A tryptophan near the start of the target chain offers a broad aromatic surface, at a site where strands and loops meet helices rich in charged residues. The target is a DUF2175 domain-containing protein from Thermoproteus, and the binder is a nanobody.

Target sequence: MKKWVCYVCGKDIVEGQMFTFTNKGPVHQACLQRAIAPKLYQSATDAALFELLSLANEGIVKIKSLEELIADEEAKRLAAEFRKSLEGFAARLTNKLVERIGA

Starting nanobody: QVQLQESGGGLVQAGGSLRLSCAASGHTFSNYAMGWFRQAPGKEREFVGAITYNGGYTSYADSVKDRFTISRDNAKNTVYLEMNNLKPEDTAVYYCAAVRGGYFYEDDEDEYDYWGQGTQVTVSS

This is the structural model for those sequences.
Amino acid sequence: MKKWVCYVCGKDIVEGQMFTFTNKGPVHQACLQRAIAPKLYQSATDAALFELLSLANEGIVKIKSLEELIADEEAKRLAAEFRKSLEGFAARLTNKLVERIGA
Amino acid sequence: QVQLQESGGGLVQAGGSLRLSCAASGHTFSNYAMGWFRQAPGKEREFVGAITYNGGYTSYADSVKDRFTISRDNAKNTVYLEMNNLKPEDTAVYYCAAVRGGYFYEDDEDEYDYWGQGTQVTVSS
């Protein structure tokens, strides 16, 4: 499996790290936060959008770890469906945040 | 549920070009990341490339990088694979696949929720 490389720091995005995709490529959530922090703190809307993105990514990481523990195939598939739903929201939240901030 | 249908396969001379299409029907195509895979006779299916739900990011296997291009037209519910400078080793059945959530993982076929039937590409020497 090819691992993603963060476009901000140039380091690998490894299993267990929160990340998202932008039009510039994959990025650690922490690296994105650092890049947009000055504008993020100037808008309650942008801060809230980032908090929603963070919440989704925390869920994604947790669900991926739980998927490895689930032996029942139907239950495991249900967990994966939940994770993928959160990934969809994370992707759209990222796109909206980047659009607003111009990152 | 999403239904995927590849088209555009065929016989082509080495050095030639071919464009594959994958038409999607069913639920919202614009929420899905799309991938292309291929399987040569007697070999395991391998990743070719993928594109995020909005087309903002693409990734390719090293063996096809700089020769193949993936694009998508969400208004037409279609993803494309443009193959240039084709080589005999590119001969395979090509499959498109979809991932809910808009993200993709290159080498994890289990992450792809829906698969097309495949289209044959044959590159003659």
């Amino acid at each position: 499996m090819k691992k993603w490389v963060c476009y901000v720091c140039g380091k690998d995005i490894v299993e267990g790290q929160m990340f998202t995709f932008t039009n510039k490529g994959p990025v650690h959530q922490a690296c994105l936060q650092r890049a947009i922090a000055p504008k993020l703190y100037q808008s309650a809307t942008d801060a809230a959008l980032f908090e929603l993105l963070s919440l989704a990514n925390e869920g994604i990481v947790k669900i991926k770890s739980l998927e490895e523990l689930i032996a029942d195939e139907e239950a495991k598939r249900l967990a994966a469906e939940f994770r993928k739903s959160l990934e969809g929201f994370a992707a759209r939240l990222t796109n909206k945040l980047v659009e607003r901030i111009g990152a | 549920q999403v239904q995927l249908q590849e088209s555009g396969g065929g016989l082509v001379q080495a050095g030639g070009s071919l464009r594959l299409s994958c038409a999607a029907s069913g639920h919202t195509f614009s929420n899905y990341a799309m991938g292309w895979f291929r399987q040569a006779p007697g070999k395991e299916r391998e990743f070719v490339g993928a594109i995020t739900y909005n087309g903002g990011y693409t990734s390719y296997a090293d063996s096809v990088k700089d020769r193949f291009t993936i694009s998508r037209d969400n208004a037409k519910n279609t993803v494309y694979l443009e193959m240039n400078n084709l080589k005999p080793e590119d001969t395979a059945v090509y499959y498109c696949a979809a991932v809910r959530g808009g993200y993709f993982y290159e080498d994890d076929e289990d992450e792809y929720d829906y698969w097309g039937q495949g289209t044959q590409v044959t590159v003659s020497s």

All structures and outcomes here are computed predictions, untested by experiment. Numbering is sequential along each chain, without an antibody scheme. Every mutation is in the binder, and each variant is built on and compared with the template, the best design so far.

## Variant 1

Compared with the template, the binder carrying Y105F/D107T/E111L shows a loss of predicted affinity. In CDR3, Tyr105 hydrogen-bonds to target Glu87, Asp107 to the backbone of target Met1 and Lys2, and Glu111 forms salt bridges with target Arg83 and Lys84. The variant cannot be placed reliably, perhaps because it sheds so much polar chemistry at once.

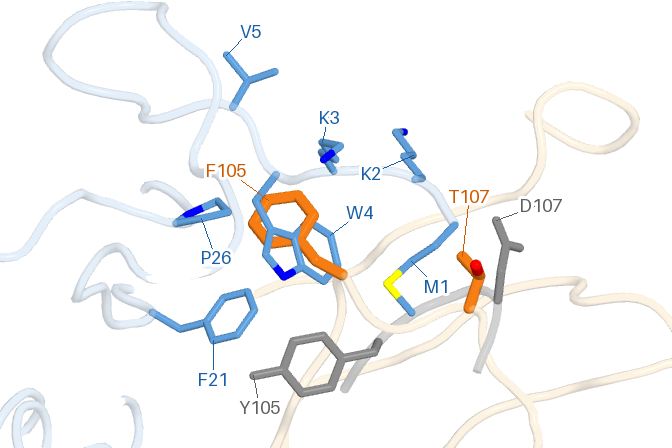
Y105F and D107T laid onto the earlier pose near target Met1, Lys2 and Trp4, with old side chains gray, new ones orange and target residues blue. The close-ups each come from a single predicted structure, whose polar contacts are dashed; only those that persist from model to model count as bonds in the text.

## Variant 2

If the binder takes on G56Y/Y57I/R100H, its engagement will likely be impaired. In CDR2, Gly56 grazes target Thr22 and Asn23, while Tyr57 lies against target Trp4 and Phe21. CDR3 Arg100 pairs with target Glu81. The new pose is uncertain, so crowding at 56 and a lost salt bridge are only possible causes.

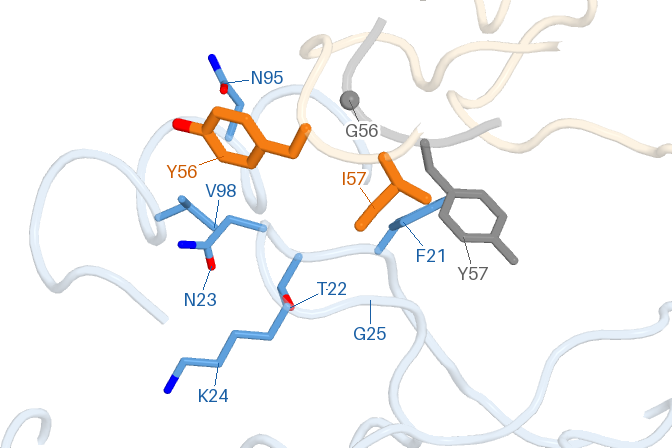
G56Y and Y57I near target Phe21, Thr22, Asn23 and Gly25.

## Variant 3

With Y103W/D107W, predicted binding moves upward. Trp103 gives up the tyrosine's hydrogen bond to target Thr20 but keeps contact with target Phe21 and Ala91 and reaches Ala90. Trp107 trades backbone hydrogen bonds for packing against target Lys2 and Trp4. Added nonpolar contact may explain the gain, and this variant becomes the template.

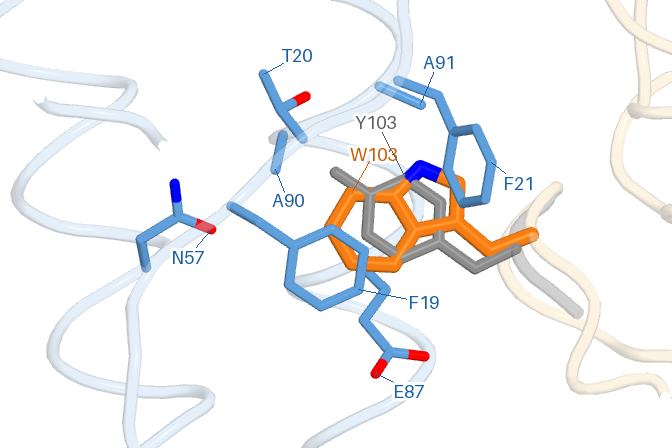
Y103W among target Phe19, Thr20, Phe21, Ala90 and Ala91.

## Variant 4

Grafting Y53K/E111D/D113R onto the template greatly loosens its modelled grip. CDR2 Tyr53 rests against target Ala91 and Arg92, while Glu111 and Asp113 both pair with target Lys84. No dependable pose emerges. Positive charges beside that arginine and lysine plausibly repel.

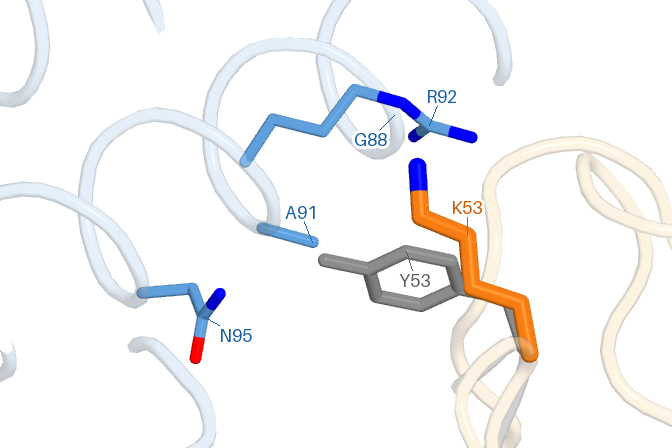
Y53K laid onto the earlier pose near target Ala91 and Arg92.

## Variant 5

The binder carrying Y53F/G56N/G101E shows a large loss of predicted affinity, and its placement is unclear. Position 53 keeps its ring and Gly56 was only brushing target Asn23. CDR3 Gly101, however, bonds backbone to backbone with Gly88 in a target helix, an approach that may leave no room for a side chain.

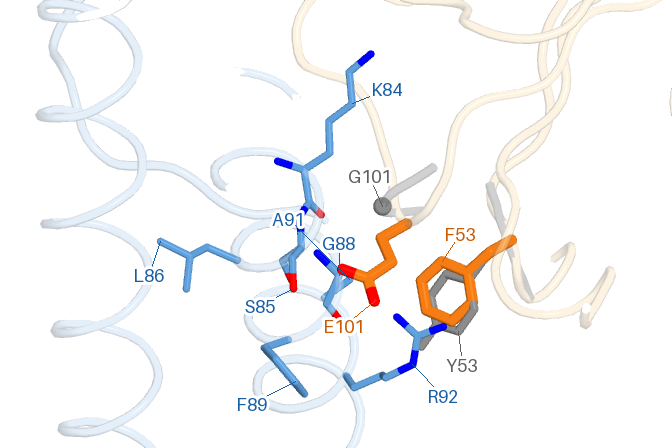
G101E and Y53F laid onto the earlier pose near target Gly88, Ala91 and Arg92.

## Variant 6

With G101W/D113T, engagement will likely be severely impaired. Tryptophan puts bulk where the backbone meets target Gly88, and threonine cannot keep the salt bridge to target Lys84. Either could explain why no convincing complex is found.

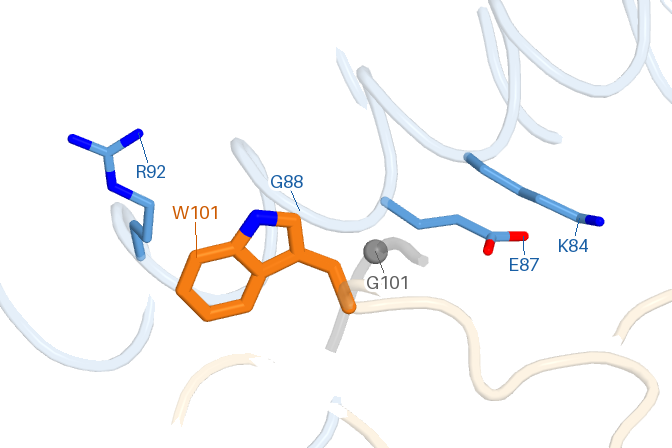
G101W near target Lys84, Glu87 and Gly88.

## Variant 7

For Y57V/W103Q/E106I, predicted binding moves sharply upward. Val57 keeps the tyrosine's contacts with target Trp4, Phe21, Gly25 and Pro26. Gln103 covers less than tryptophan did, but its backbone hydrogen-bonds to target Glu87. Ile106 settles against target Trp4, which the glutamate had only skimmed.

The binder shifts, letting its Asn54 bond to the backbone of target Phe21, while its Tyr105 loses the bond to target Glu87. Smaller side chains may permit a better fit, though no single mutation can be credited. All three are carried forward.

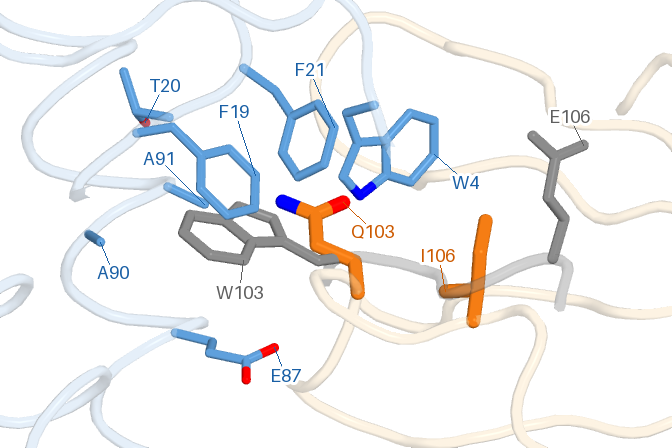
W103Q and E106I near target Trp4, Phe21 and Glu87.

## Variant 8

Adding G101Y/G102R/W107I loosens the modelled grip drastically and leaves the pose unresolved. The glycines lie by the target helix bearing Lys84, Glu87 and Gly88, where large side chains may not fit. Isoleucine also removes the ring that rested against target Lys2, Lys3 and Trp4.

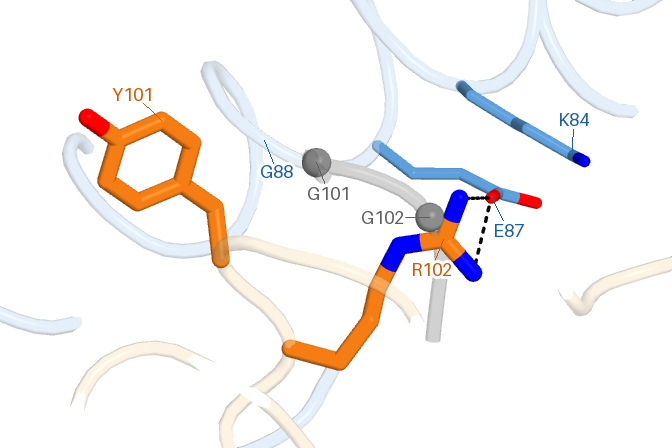
G101Y and G102R beside target Lys84, Glu87 and Gly88.

## Variant 9

Relative to the template, V99Q/G102Q/Y105R brings a large loss of predicted affinity. In a shifted pose, Gln102 hydrogen-bonds to target Phe19, Thr20 and Asn57, and Arg105 pairs with target Glu15. But Gln99 loses the valine's contact with target Lys84, and Arg105 sits near positive target Lys64, which the tyrosine had leaned on. New hydrogen bonds need not pay for lost packing.

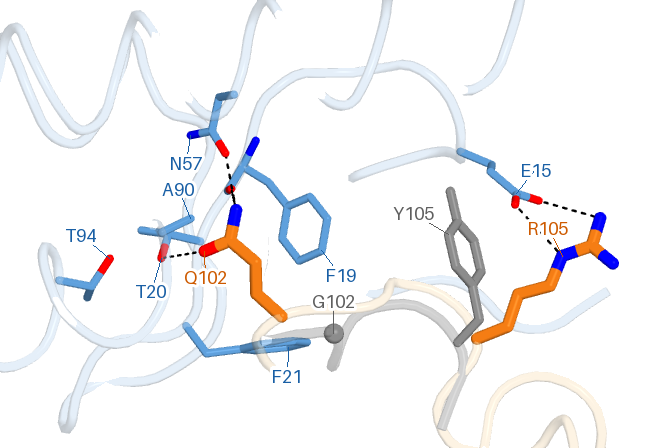
G102Q and Y105R near target Glu15, Phe19, Thr20 and Asn57, with the old binder laid onto the new pose.

## Variant 10

If the binder takes on V57I/G102N/F104S, engagement will likely be much impaired. Ile57 loses target Trp4 and Phe21, although Asn102 reaches the latter. Ser104 keeps its backbone bonds and adds a hydrogen bond to target Glu87, but loses the ring's contact with target Phe21 and Ile60. Reduced hydrophobic cover is a plausible cause.

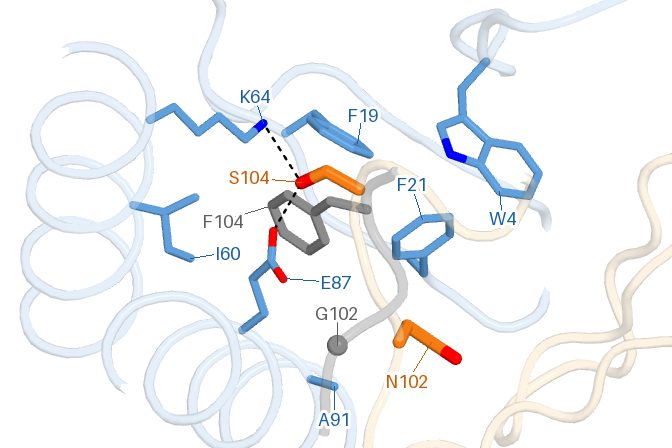
F104S and G102N among target Trp4, Phe19, Phe21, Ile60 and Glu87.

## Variant 11

With G101L/Y105T/E111D, predicted binding falls steeply, and no reliable pose remains. Leucine may crowd target Gly88, threonine removes the ring lying against target Lys64 and Arg83, and aspartate shortens the acid that reaches Arg83.

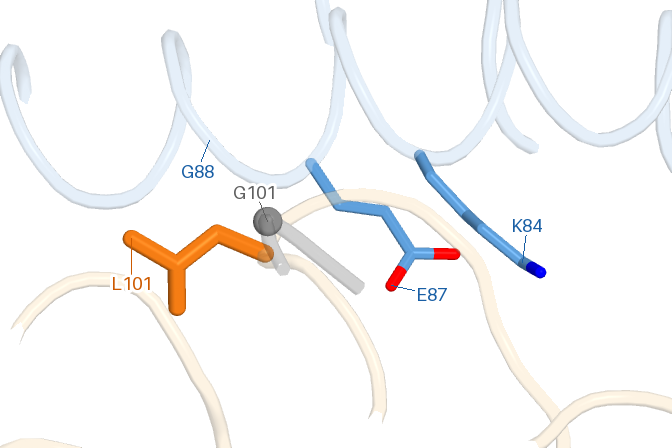
G101L laid onto the earlier pose near target Lys84, Glu87 and Gly88.

## Variant 12

Introducing S59T/G102S/Y105F greatly weakens the modelled grip and leaves the placement in doubt. Ser59 touches target Trp4, Gly102 skims target Lys84 and Glu87, and Tyr105 rests on target Lys64 and Arg83. These contacts do not explain so large a loss from such modest changes.

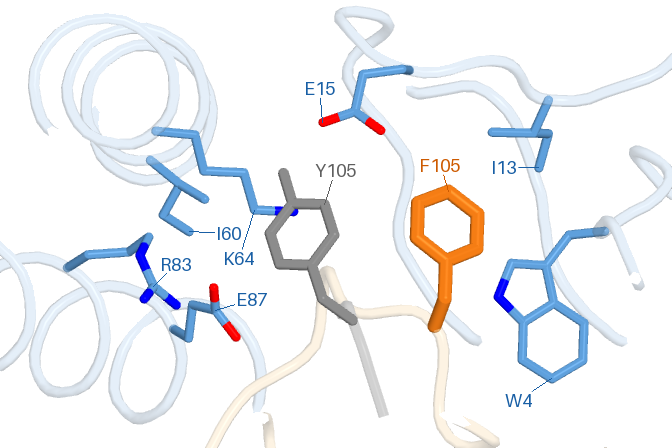
Y105F near target Lys64, Arg83 and Glu87.

## Variant 13

The binder carrying T52M/R100E/W107D shows a gain in predicted affinity. CDR2 Met52 keeps contact with target Trp4 and Phe21, using a longer nonpolar side chain. Arg100 had only grazed target Lys84, whereas Glu100 forms a salt bridge with target Arg92, suggesting a better charge match. Position 107 returns to aspartate and makes no lasting contact.

The pose shifts, and CDR1 Ser30 and Asn31 now hydrogen-bond to target Asn95. This becomes the template.

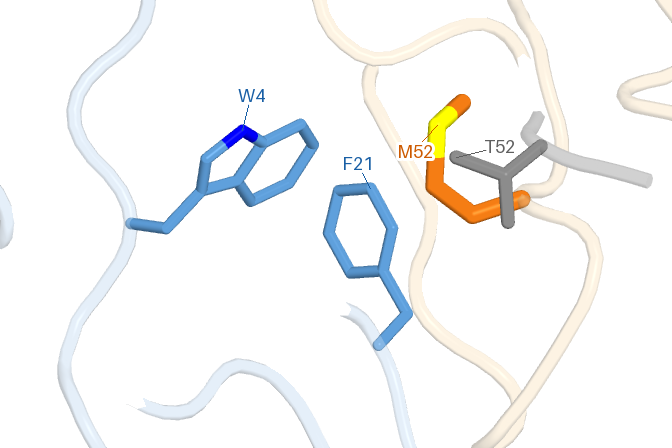
T52M beside target Trp4 and Phe21.

## Variant 14

With S30T/Y53N/G55R, engagement is expected to be badly impaired. The binder shifts, and Thr30 loses target Asn95. Asn53 gives up the tyrosine's packing and hydrogen bonds around target Thr20 and Phe21. Arg55 reaches target Asn23 and Val98 but loses the backbone bond to Thr22. CDR2 appears to lose its fit along the target strand.

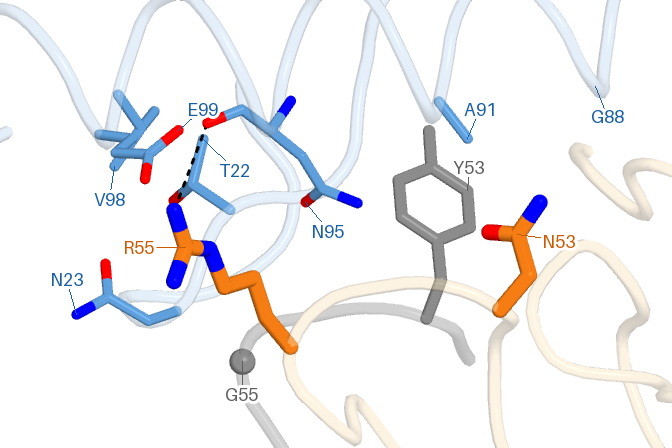
Y53N and G55R near target Thr22, Asn23, Ala91 and Val98.

## Variant 15

For M52N/V57Y/Q103R, predicted binding heads sharply downward. Arg103 reproduces the glutamine's contacts with target Phe19, Asn57 and Glu87. Asn52, however, leaves target Trp4 and scarcely meets Phe21, and Tyr57 loses target Phe21 and Pro26. This points toward weaker CDR2 packing, without isolating a cause.

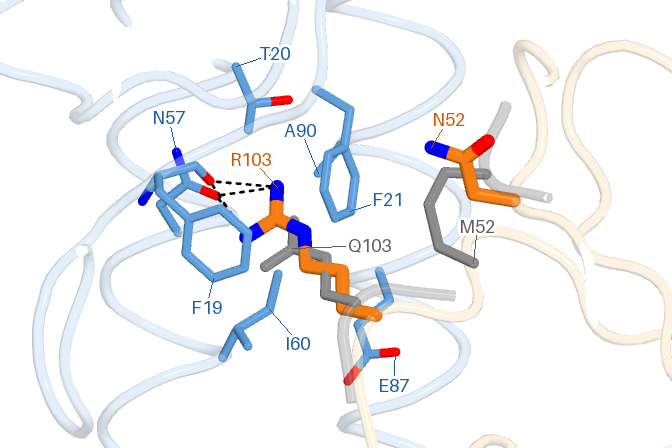
Q103R and M52N near target Phe19, Phe21, Asn57 and Glu87.

## Variant 16

Grafting N54S/Y105P onto the template loosens its modelled grip severely. Ser54 bonds to the backbone of target Asn23 in place of Phe21 and Asn95. Pro105 loses target Lys64 and Arg83, and neighboring Phe104 leaves target Ile60 and Lys64, possibly because proline reshapes the loop.

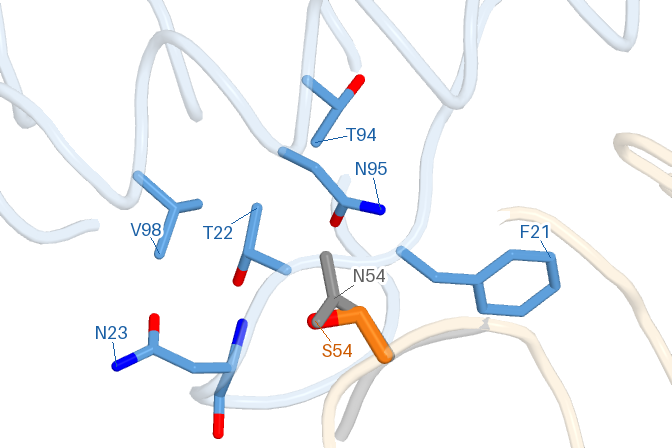
N54S near target Phe21, Asn23 and Asn95.

## Variant 17

Against the template, S59Q/Q103W/Y105E shows a loss of predicted affinity. Gln59 adds contact with target Trp4. Trp103 reaches target Ile60 and Val61 but drops the hydrogen bonds to target Phe19, Asn57 and Glu87. Glu105 pairs with target Lys64 and Arg83, yet approaches acidic target Glu15 and Glu87, which may offset the attraction.

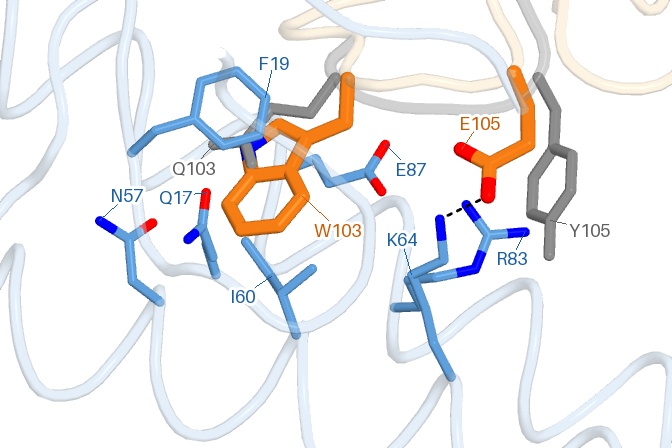
Q103W and Y105E among target Phe19, Asn57, Lys64, Arg83 and Glu87.

## What the target asks of a binder

The best design is variant 13, carrying T52M/Y57V/R100E/Y103Q/E106I. Its interface is modelled with confidence, and it is predicted to bind far better than the start.

Final nanobody: QVQLQESGGGLVQAGGSLRLSCAASGHTFSNYAMGWFRQAPGKEREFVGAIMYNGGVTSYADSVKDRFTISRDNAKNTVYLEMNNLKPEDTAVYYCAAVEGGQFYIDDEDEYDYWGQGTQVTVSS

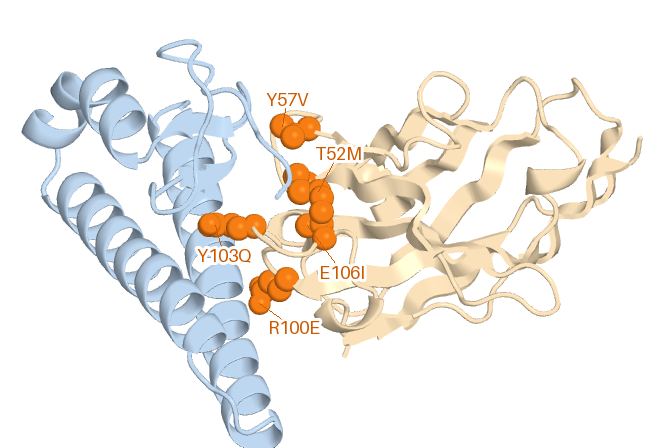
The whole final complex, with the target pale blue, the binder pale orange and side chains that differ from the start as orange spheres.

Because mutations were always tested together, preferences at single positions are inferences. The predictions favor nonpolar cover for target Trp4 and Phe21, supplied by binder Met52, Val57 and Ile106, with binder Phe104 against target Phe19 and Ile60. They favor hydrogen bonds along the target's Phe19 to Thr22 stretch from binder Tyr53, Asn54, Gly55 and Gln103, and to target Asn95 from CDR1.

On the helices, they favor acids at binder positions 100, 111 and 113, facing target Arg92, Arg83 and Lys84, and tyrosine at 105 against target Lys64 and Arg83. They disfavor adding side chains at binder Gly101 or Gly102, replacing Tyr53 or Tyr105, and trading hydrophobic packing for extra polar contacts.